Designing a nanobody against a four helix bundle protein

The target is a four helix bundle protein from Bacteroidota: MFPFEQLEVYKKAYSANQKVYRLLKEKSTIPPFVKNQLGRACLSIMLNIAEGSAKVSARDRKNFFVIARGSAFECSALINFLYDEGEVTDILKVELYSAFDEISRMLFTMIRNLNN

The starting nanobody, numbered sequentially along its chain: QVQLVESGGGSVQAGGSLRLSCAASGSISSFRSMGWFRQAPGKEREGVAALLVKDGTTYYADSVKGRFTVSLDNAKNTVYLQMNSLKPEDTALYYCAAEPKSKYRSGGGGYPAYWGQGTQVTVSA

Here is the predicted structure of the unmutated complex.
């Protein structure tokens, strides 16, 4: 078991990614370029958490977590856009927005702790 | 302006079924999404099941997937929630909710604009 697999922020990012994956697999009316952008942004969250957790220096870890947090913001923006365009239900929007908001808050705390 | 009226709640034994109905006072073609939320005592309100009015795409919370079915009757302006294999943890006040087709973004959180008064579902062990 890799250490990042026990991080709560990684588990939440993985779960959010599963929901996005299902959305993108099942919703054929979303234009491909939007699907690609959301898919890449969502994967970037969990992958940068995993890679950052492997770094020895605090500065390197922080850089990866900053990227992951930015990707959570990008995902939130894309989900809101898809919701406004009628591609995402109220329930899925609430679930994903809440998940990305929580992930962003956890990453913020982790980043601040690395500045000490 | 829009009124949502739930019905079909009640008490049932675990393993039983109930069908909730939600009648809308206006045309459901004016909505982007309709669905069901629930709130158990002492807990936060959570999404249960929803559909997109435009194309019928459905979404279910993981806790109810495979047991609950949301559907729409356009002619009756009514959305339904068929609840099968009910469990005591499904006990809650169930709300019908709807989001209008609006150019205005609802902002953070994204809860629907219109809500019914709720109908109680009680599942005994």

Nothing here is measured in a lab: the structures are predicted, and each effect is judged by how the predicted interface scores.

Q: What does the binder change Gly109Val, in CDR3, do?

A: Computed binding goes down. The glycine only grazes target Lys93 and Tyr97, and with valine no reliable binding pose emerges. A branched side chain may fit poorly here.

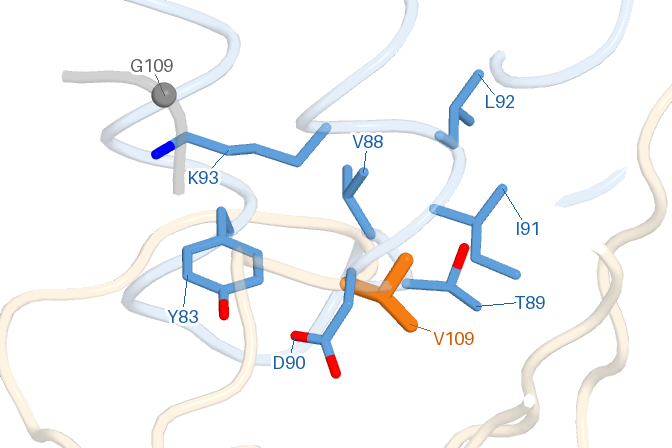
Gly109Val overlaid on the earlier pose, with the old residue gray, the new one orange, and target Tyr83 and Val88 through Lys93 blue. Only one of the repeated predictions is pictured each time, with dashes for its possible hydrogen bonds; the text counts only contacts that most of the models share.

Q: How does Ser102Asn, also in CDR3, fare?

A: It comes out behind in the prediction. Ser102 has no consistent contact with the target, yet the variant's placement becomes uncertain. The contacts do not explain this loss.

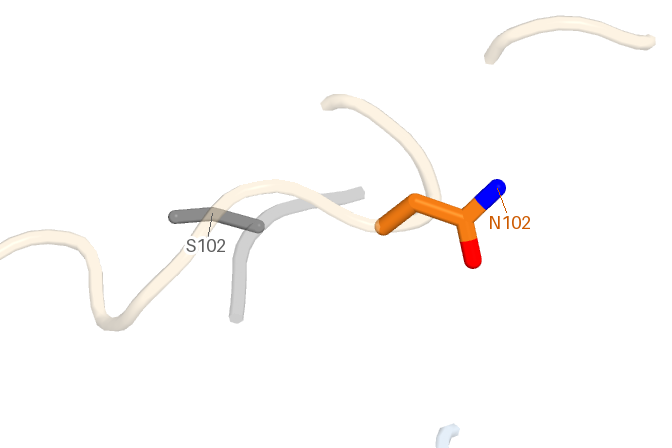
Ser102Asn, with no target residue near enough to draw.

Q: What follows from Ser33Pro+Gly108Glu+Tyr111Lys, spanning CDR1 and CDR3?

A: The variant is inferior by the score. In the baseline, Ser33 hydrogen-bonds to the side chain and backbone of target Asp90, Gly108 brushes target Tyr97, and Tyr111 rests against target Val94. Afterward the complex is not dependably modelled. Proline lacks serine's hydroxyl, but this step cannot single out one change.

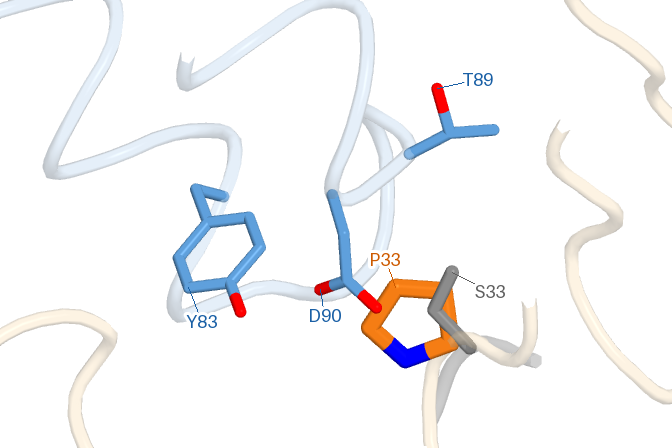
Ser33Pro overlaid on the earlier pose, beside target Tyr83, Thr89 and Asp90.

Q: And Ser33Pro+Glu99Tyr+Gly107Ser, in the same loops?

A: Computed binding goes down. Besides removing the Ser33 hydroxyl, this step alters Glu99, which lies against target Tyr83, and Gly107, whose backbone bonds to target Lys93. No convincing pose results. Proline at 33 is a shared suspect, though never tested alone.

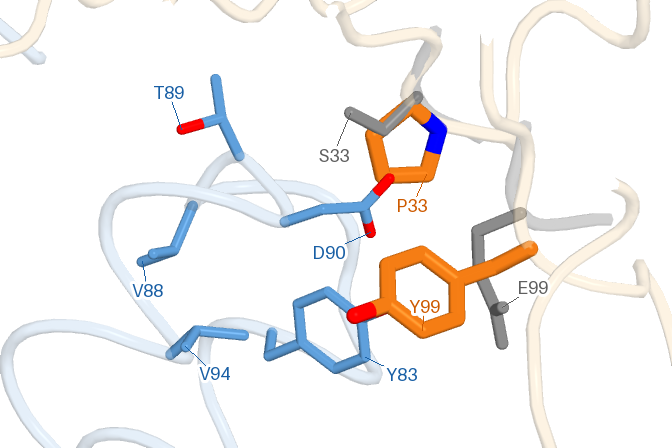
Glu99Tyr and Ser33Pro overlaid on the earlier pose, near target Tyr83, Asp90 and Val94.

Q: What is the effect of Leu52Tyr in CDR2?

A: The prediction puts it behind the baseline. Leucine nestles against target loop residues Gly86, Glu87 and Thr89, whereas tyrosine leaves the docking unresolved. Its ring may be too large for that spot.

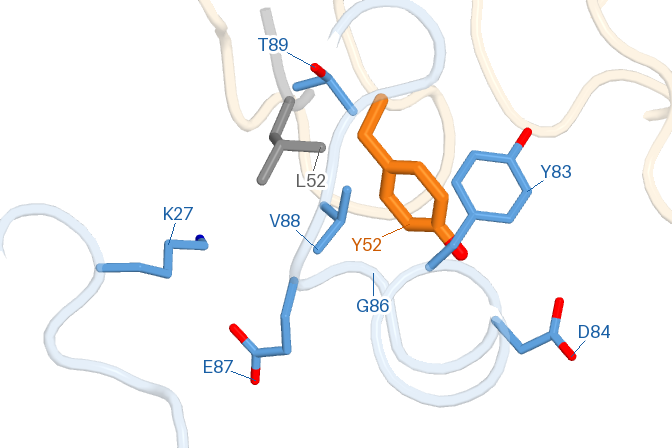
Leu52Tyr near target Lys27, Gly86, Glu87 and Thr89.

Q: What happens with Tyr104Arg in CDR3?

A: Computed binding goes up, making this the new baseline. Neither residue touches the target steadily, but the binder's Gly108 backbone gains a hydrogen bond to target Lys93. The benefit may be indirect, through the shape of the loop.

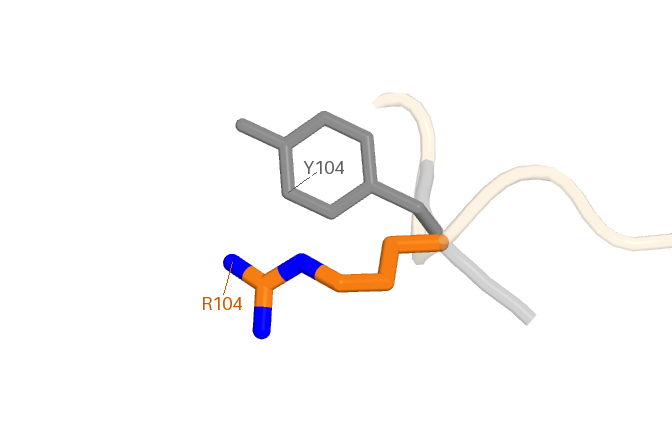
Tyr104Arg, with no target residue within drawing range.

Q: How does Arg32Glu, in CDR1, compare?

A: It is far inferior by the score. Arginine leans on target Asp84 and Gly86, while the glutamate variant cannot be placed with confidence. Repulsion from this acidic stretch of the target is a plausible cause.

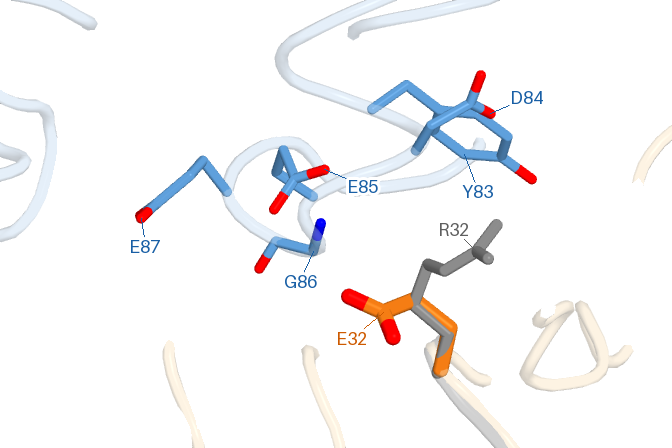
Arg32Glu overlaid on the earlier pose, beside target Tyr83 through Glu87.

Q: What does Leu51Met+Leu52Asn+Gly107Arg, across CDR2 and CDR3, do?

A: Computed binding goes down sharply. Leu51 and Gly107 only skim target Thr89 and Asn80, respectively, while Leu52 covers target Gly86, Glu87 and Thr89. The variant has no trustworthy pose. Polar asparagine could spoil the packing, or arginine could crowd CDR3, but their effects are not separated.

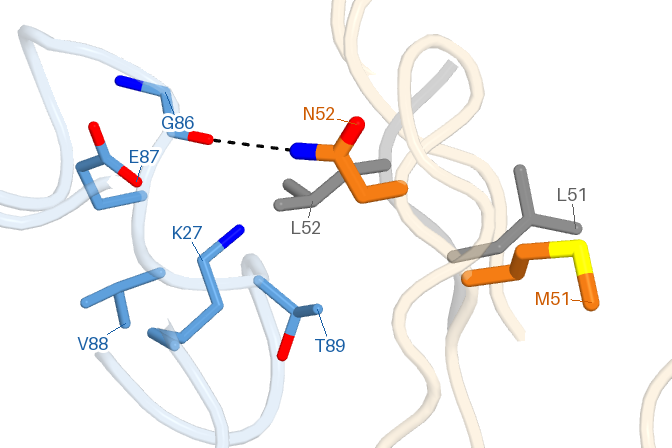
Leu52Asn and Leu51Met near target Lys27 and Gly86 through Thr89.

Q: What about Arg32Lys in CDR1?

A: It comes out level in the prediction, so arginine stays. Lysine trades packing against target Asp84 and Gly86 for hydrogen bonds to the target backbone at Tyr83 and Asp84. Binder Lys54 gains a salt bridge to target Glu87, while binder Gly108 loses its bond to target Lys93. These shifts may cancel out.

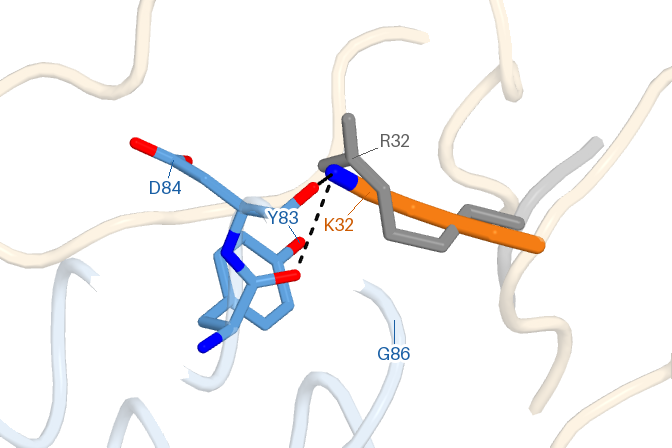
Arg32Lys beside target Tyr83, Asp84 and Gly86.

Q: How does Ala50Asp+Glu99Asp+Ser106Gly, in CDR2 and CDR3, fare?

A: It comes out far ahead in the prediction, and all three changes join the baseline. Asp50 keeps alanine's packing against target Thr89 and Ile91, adding hydrogen bonds to Thr89 and the target backbone at Asp90 and Ile91. Backbone NH groups at the start of a helix are natural partners for a carboxylate, which may explain the fit.

Where Glu99 simply rests against target Tyr83, the shorter Asp99 hydrogen-bonds to it and touches target Asp90. Gly106 gives up serine's bonds to target Asp84 and just grazes target Asn80. There are other apparent costs: both new aspartates sit near the like-charged target Asp90, binder Ser33 loses its bond to that residue's backbone, and binder Arg32 leaves target Asp84. No single change can take the credit.

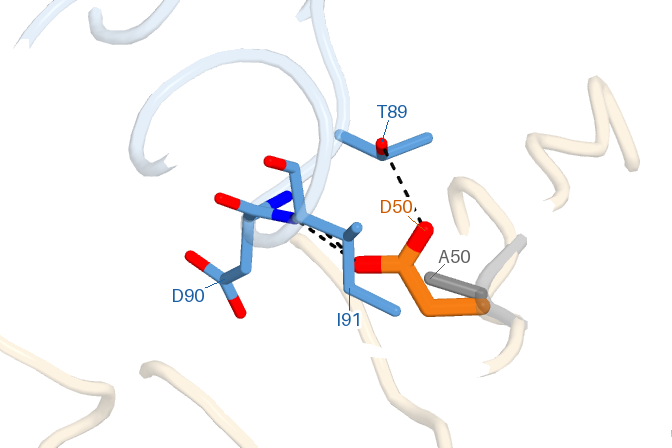
Ala50Asp beside target Thr89, Asp90 and Ile91.

Q: What follows from Gly109Pro in CDR3?

A: The variant is superior by the score and is carried forward. Glycine scarcely reaches target Tyr97, whereas proline packs against it and forms a backbone-to-backbone hydrogen bond with target Val94. The binder's Gly110 backbone also gains a bond to target Tyr83. Proline's compact ring suits an aromatic neighbor and may steady the loop.

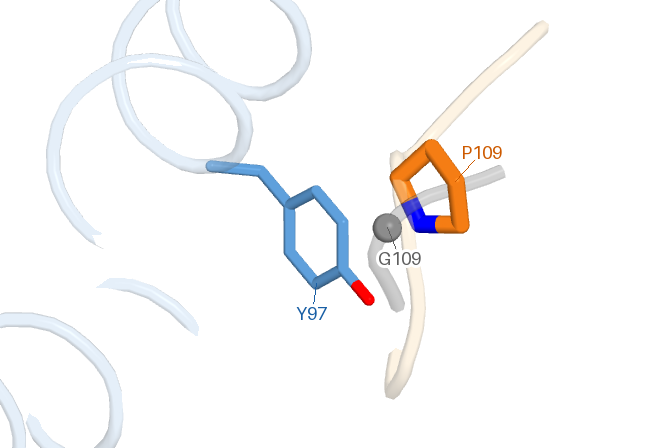
Gly109Pro beside target Tyr97.

Q: And Pro109Ser, at the same position?

A: Computed binding is about unchanged, and proline stays. Serine keeps the contact with target Tyr97 but not the bond to target Val94. The binder's Gly106 backbone gains a bond to target Asn80, while binder Asp99 stops packing against target Asp90. This suggests that a compact side chain reaching Tyr97 matters more than rigidity.

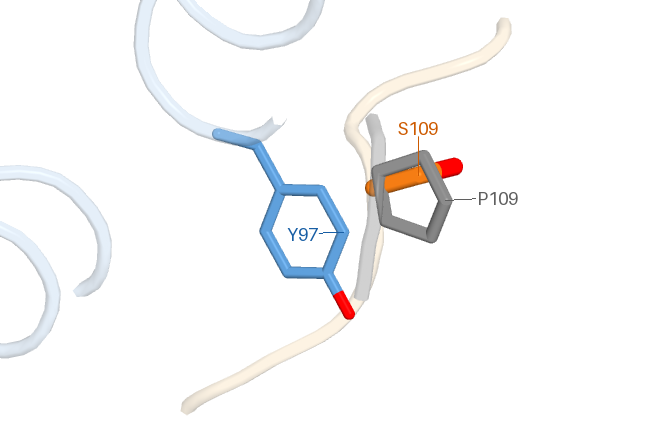
Pro109Ser beside target Tyr97.

Q: What does Leu51Thr, in CDR2, do?

A: By the score it roughly ties the baseline, which keeps leucine. A glancing contact with target Thr89 disappears, so this side chain probably contributes little to the interface.

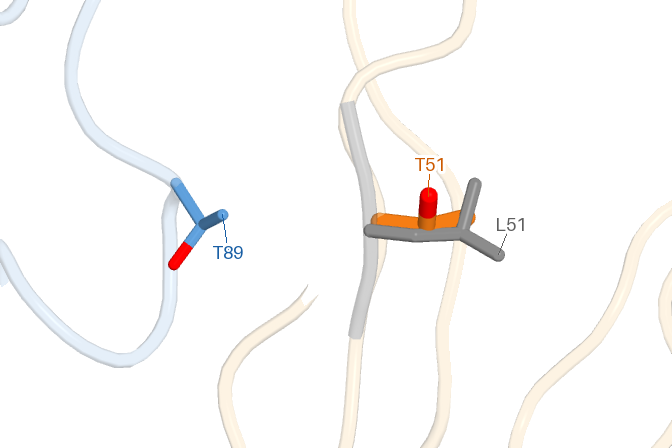
Leu51Thr near target Thr89.

Q: How does Leu52Tyr+Tyr59Ala+Gly110Ala, in CDR2 and CDR3, compare?

A: It falls far behind in the prediction. In the baseline, Leu52 meets target Glu87 and Thr89, and the Gly110 backbone bonds to target Tyr83. Binder Tyr59 lies across target Thr89, Ile91, Leu92 and Glu95, hydrogen-bonding to the last. The variant's pose is unreliable. Alanine cannot cover as much surface as tyrosine, but Leu52Tyr alone is unfavorable in an earlier step, so the blame cannot be apportioned.

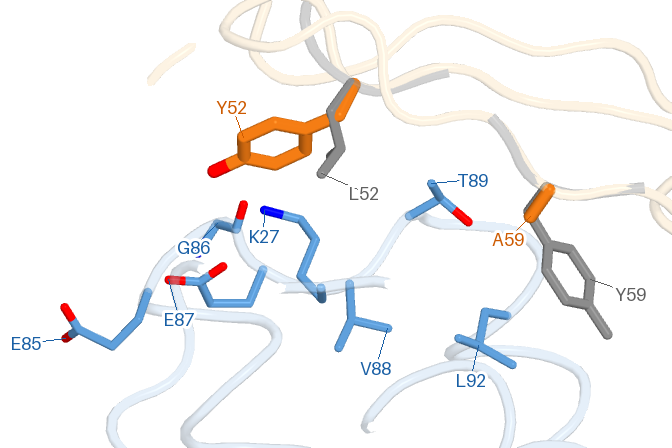
Tyr59Ala and Leu52Tyr overlaid on the earlier pose, near target Lys27, Glu87, Thr89 and Leu92.

Q: What happens with Asp99Leu in CDR3?

A: Computed binding goes down. Leucine still touches target Tyr83 and Asp90 and removes a like-charge pairing, but cannot make aspartate's hydrogen bond to Tyr83. Binder Arg32, Pro109 and Gly110 also lose bonds to target Val88, Val94 and Tyr83, respectively. Aspartate seems to organize a polar network worth more than its charge costs.

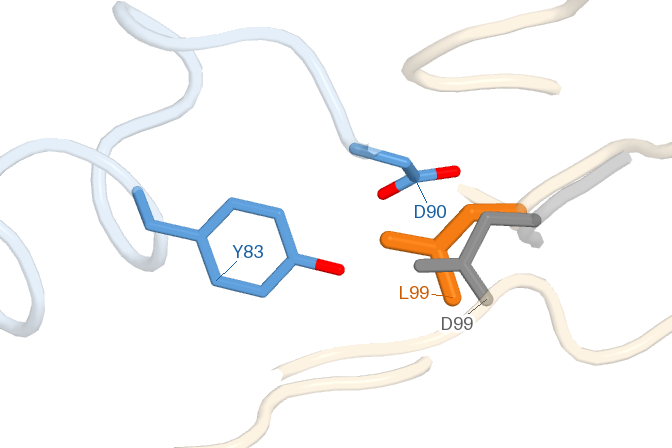
Asp99Leu beside target Tyr83 and Asp90.

Q: What is the effect of Arg32Val in CDR1?

A: The prediction has it about even, and the baseline stands. Arginine at this stage packs against and hydrogen-bonds to target Tyr83, bonds to the target's Val88 backbone, and forms a salt bridge with target Asp90. Valine merely brushes target Gly86. Those extensive contacts are apparently dispensable, and avoiding negative charge may be what counts here.

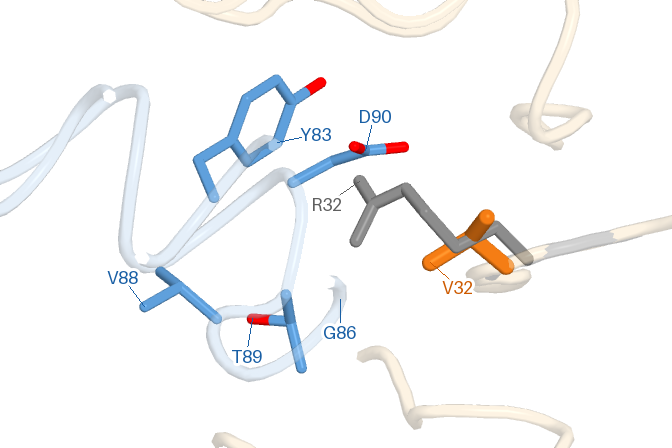
Arg32Val near target Tyr83, Gly86, Val88 and Asp90.

The best design overall carries Ala50Asp+Glu99Asp+Tyr104Arg+Ser106Gly+Gly109Pro. It comes out far ahead of the start in the prediction, with a confidently modelled interface.

Its sequence is: QVQLVESGGGSVQAGGSLRLSCAASGSISSFRSMGWFRQAPGKEREGVADLLVKDGTTYYADSVKGRFTVSLDNAKNTVYLQMNSLKPEDTALYYCAADPKSKRRGGGPGYPAYWGQGTQVTVSA

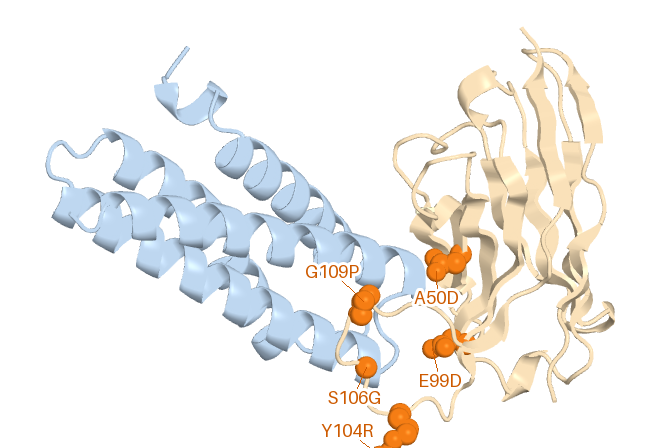
The final complex, with the target pale blue, the binder pale orange, and side chains that differ from the start as orange spheres.

The predictions favor a binder that grips the target's Gly86 to Thr89 loop and its flanking helices. In CDR2, that means aspartate at 50 to accept hydrogen bonds around target Thr89 to Ile91, leucine at 52 against the loop, and a broad aromatic at 59. Binder Ser33 supplies a hydroxyl for target Asp90. Binder Phe37 on target Ile91 and binder Asp55 paired with target Lys27 add contacts, though neither is varied.

In CDR3, they favor a short hydrogen-bond acceptor at 99 facing target Tyr83, proline or serine at 109 against target Tyr97, and arginine at 104, despite its lack of steady contact. The best design also keeps Tyr111 on target Val94 and has glycines at 106, 108 and 110, whose backbones bond to the target. Support for positions 33, 50, 59, 111 and these glycines comes only from contacts and combined changes.

The predictions argue against glutamate at binder position 32, tyrosine at 52, leucine at 99, asparagine at 102, valine at 109 and possibly proline at 33. They leave room for lysine or valine at 32 and threonine at 51.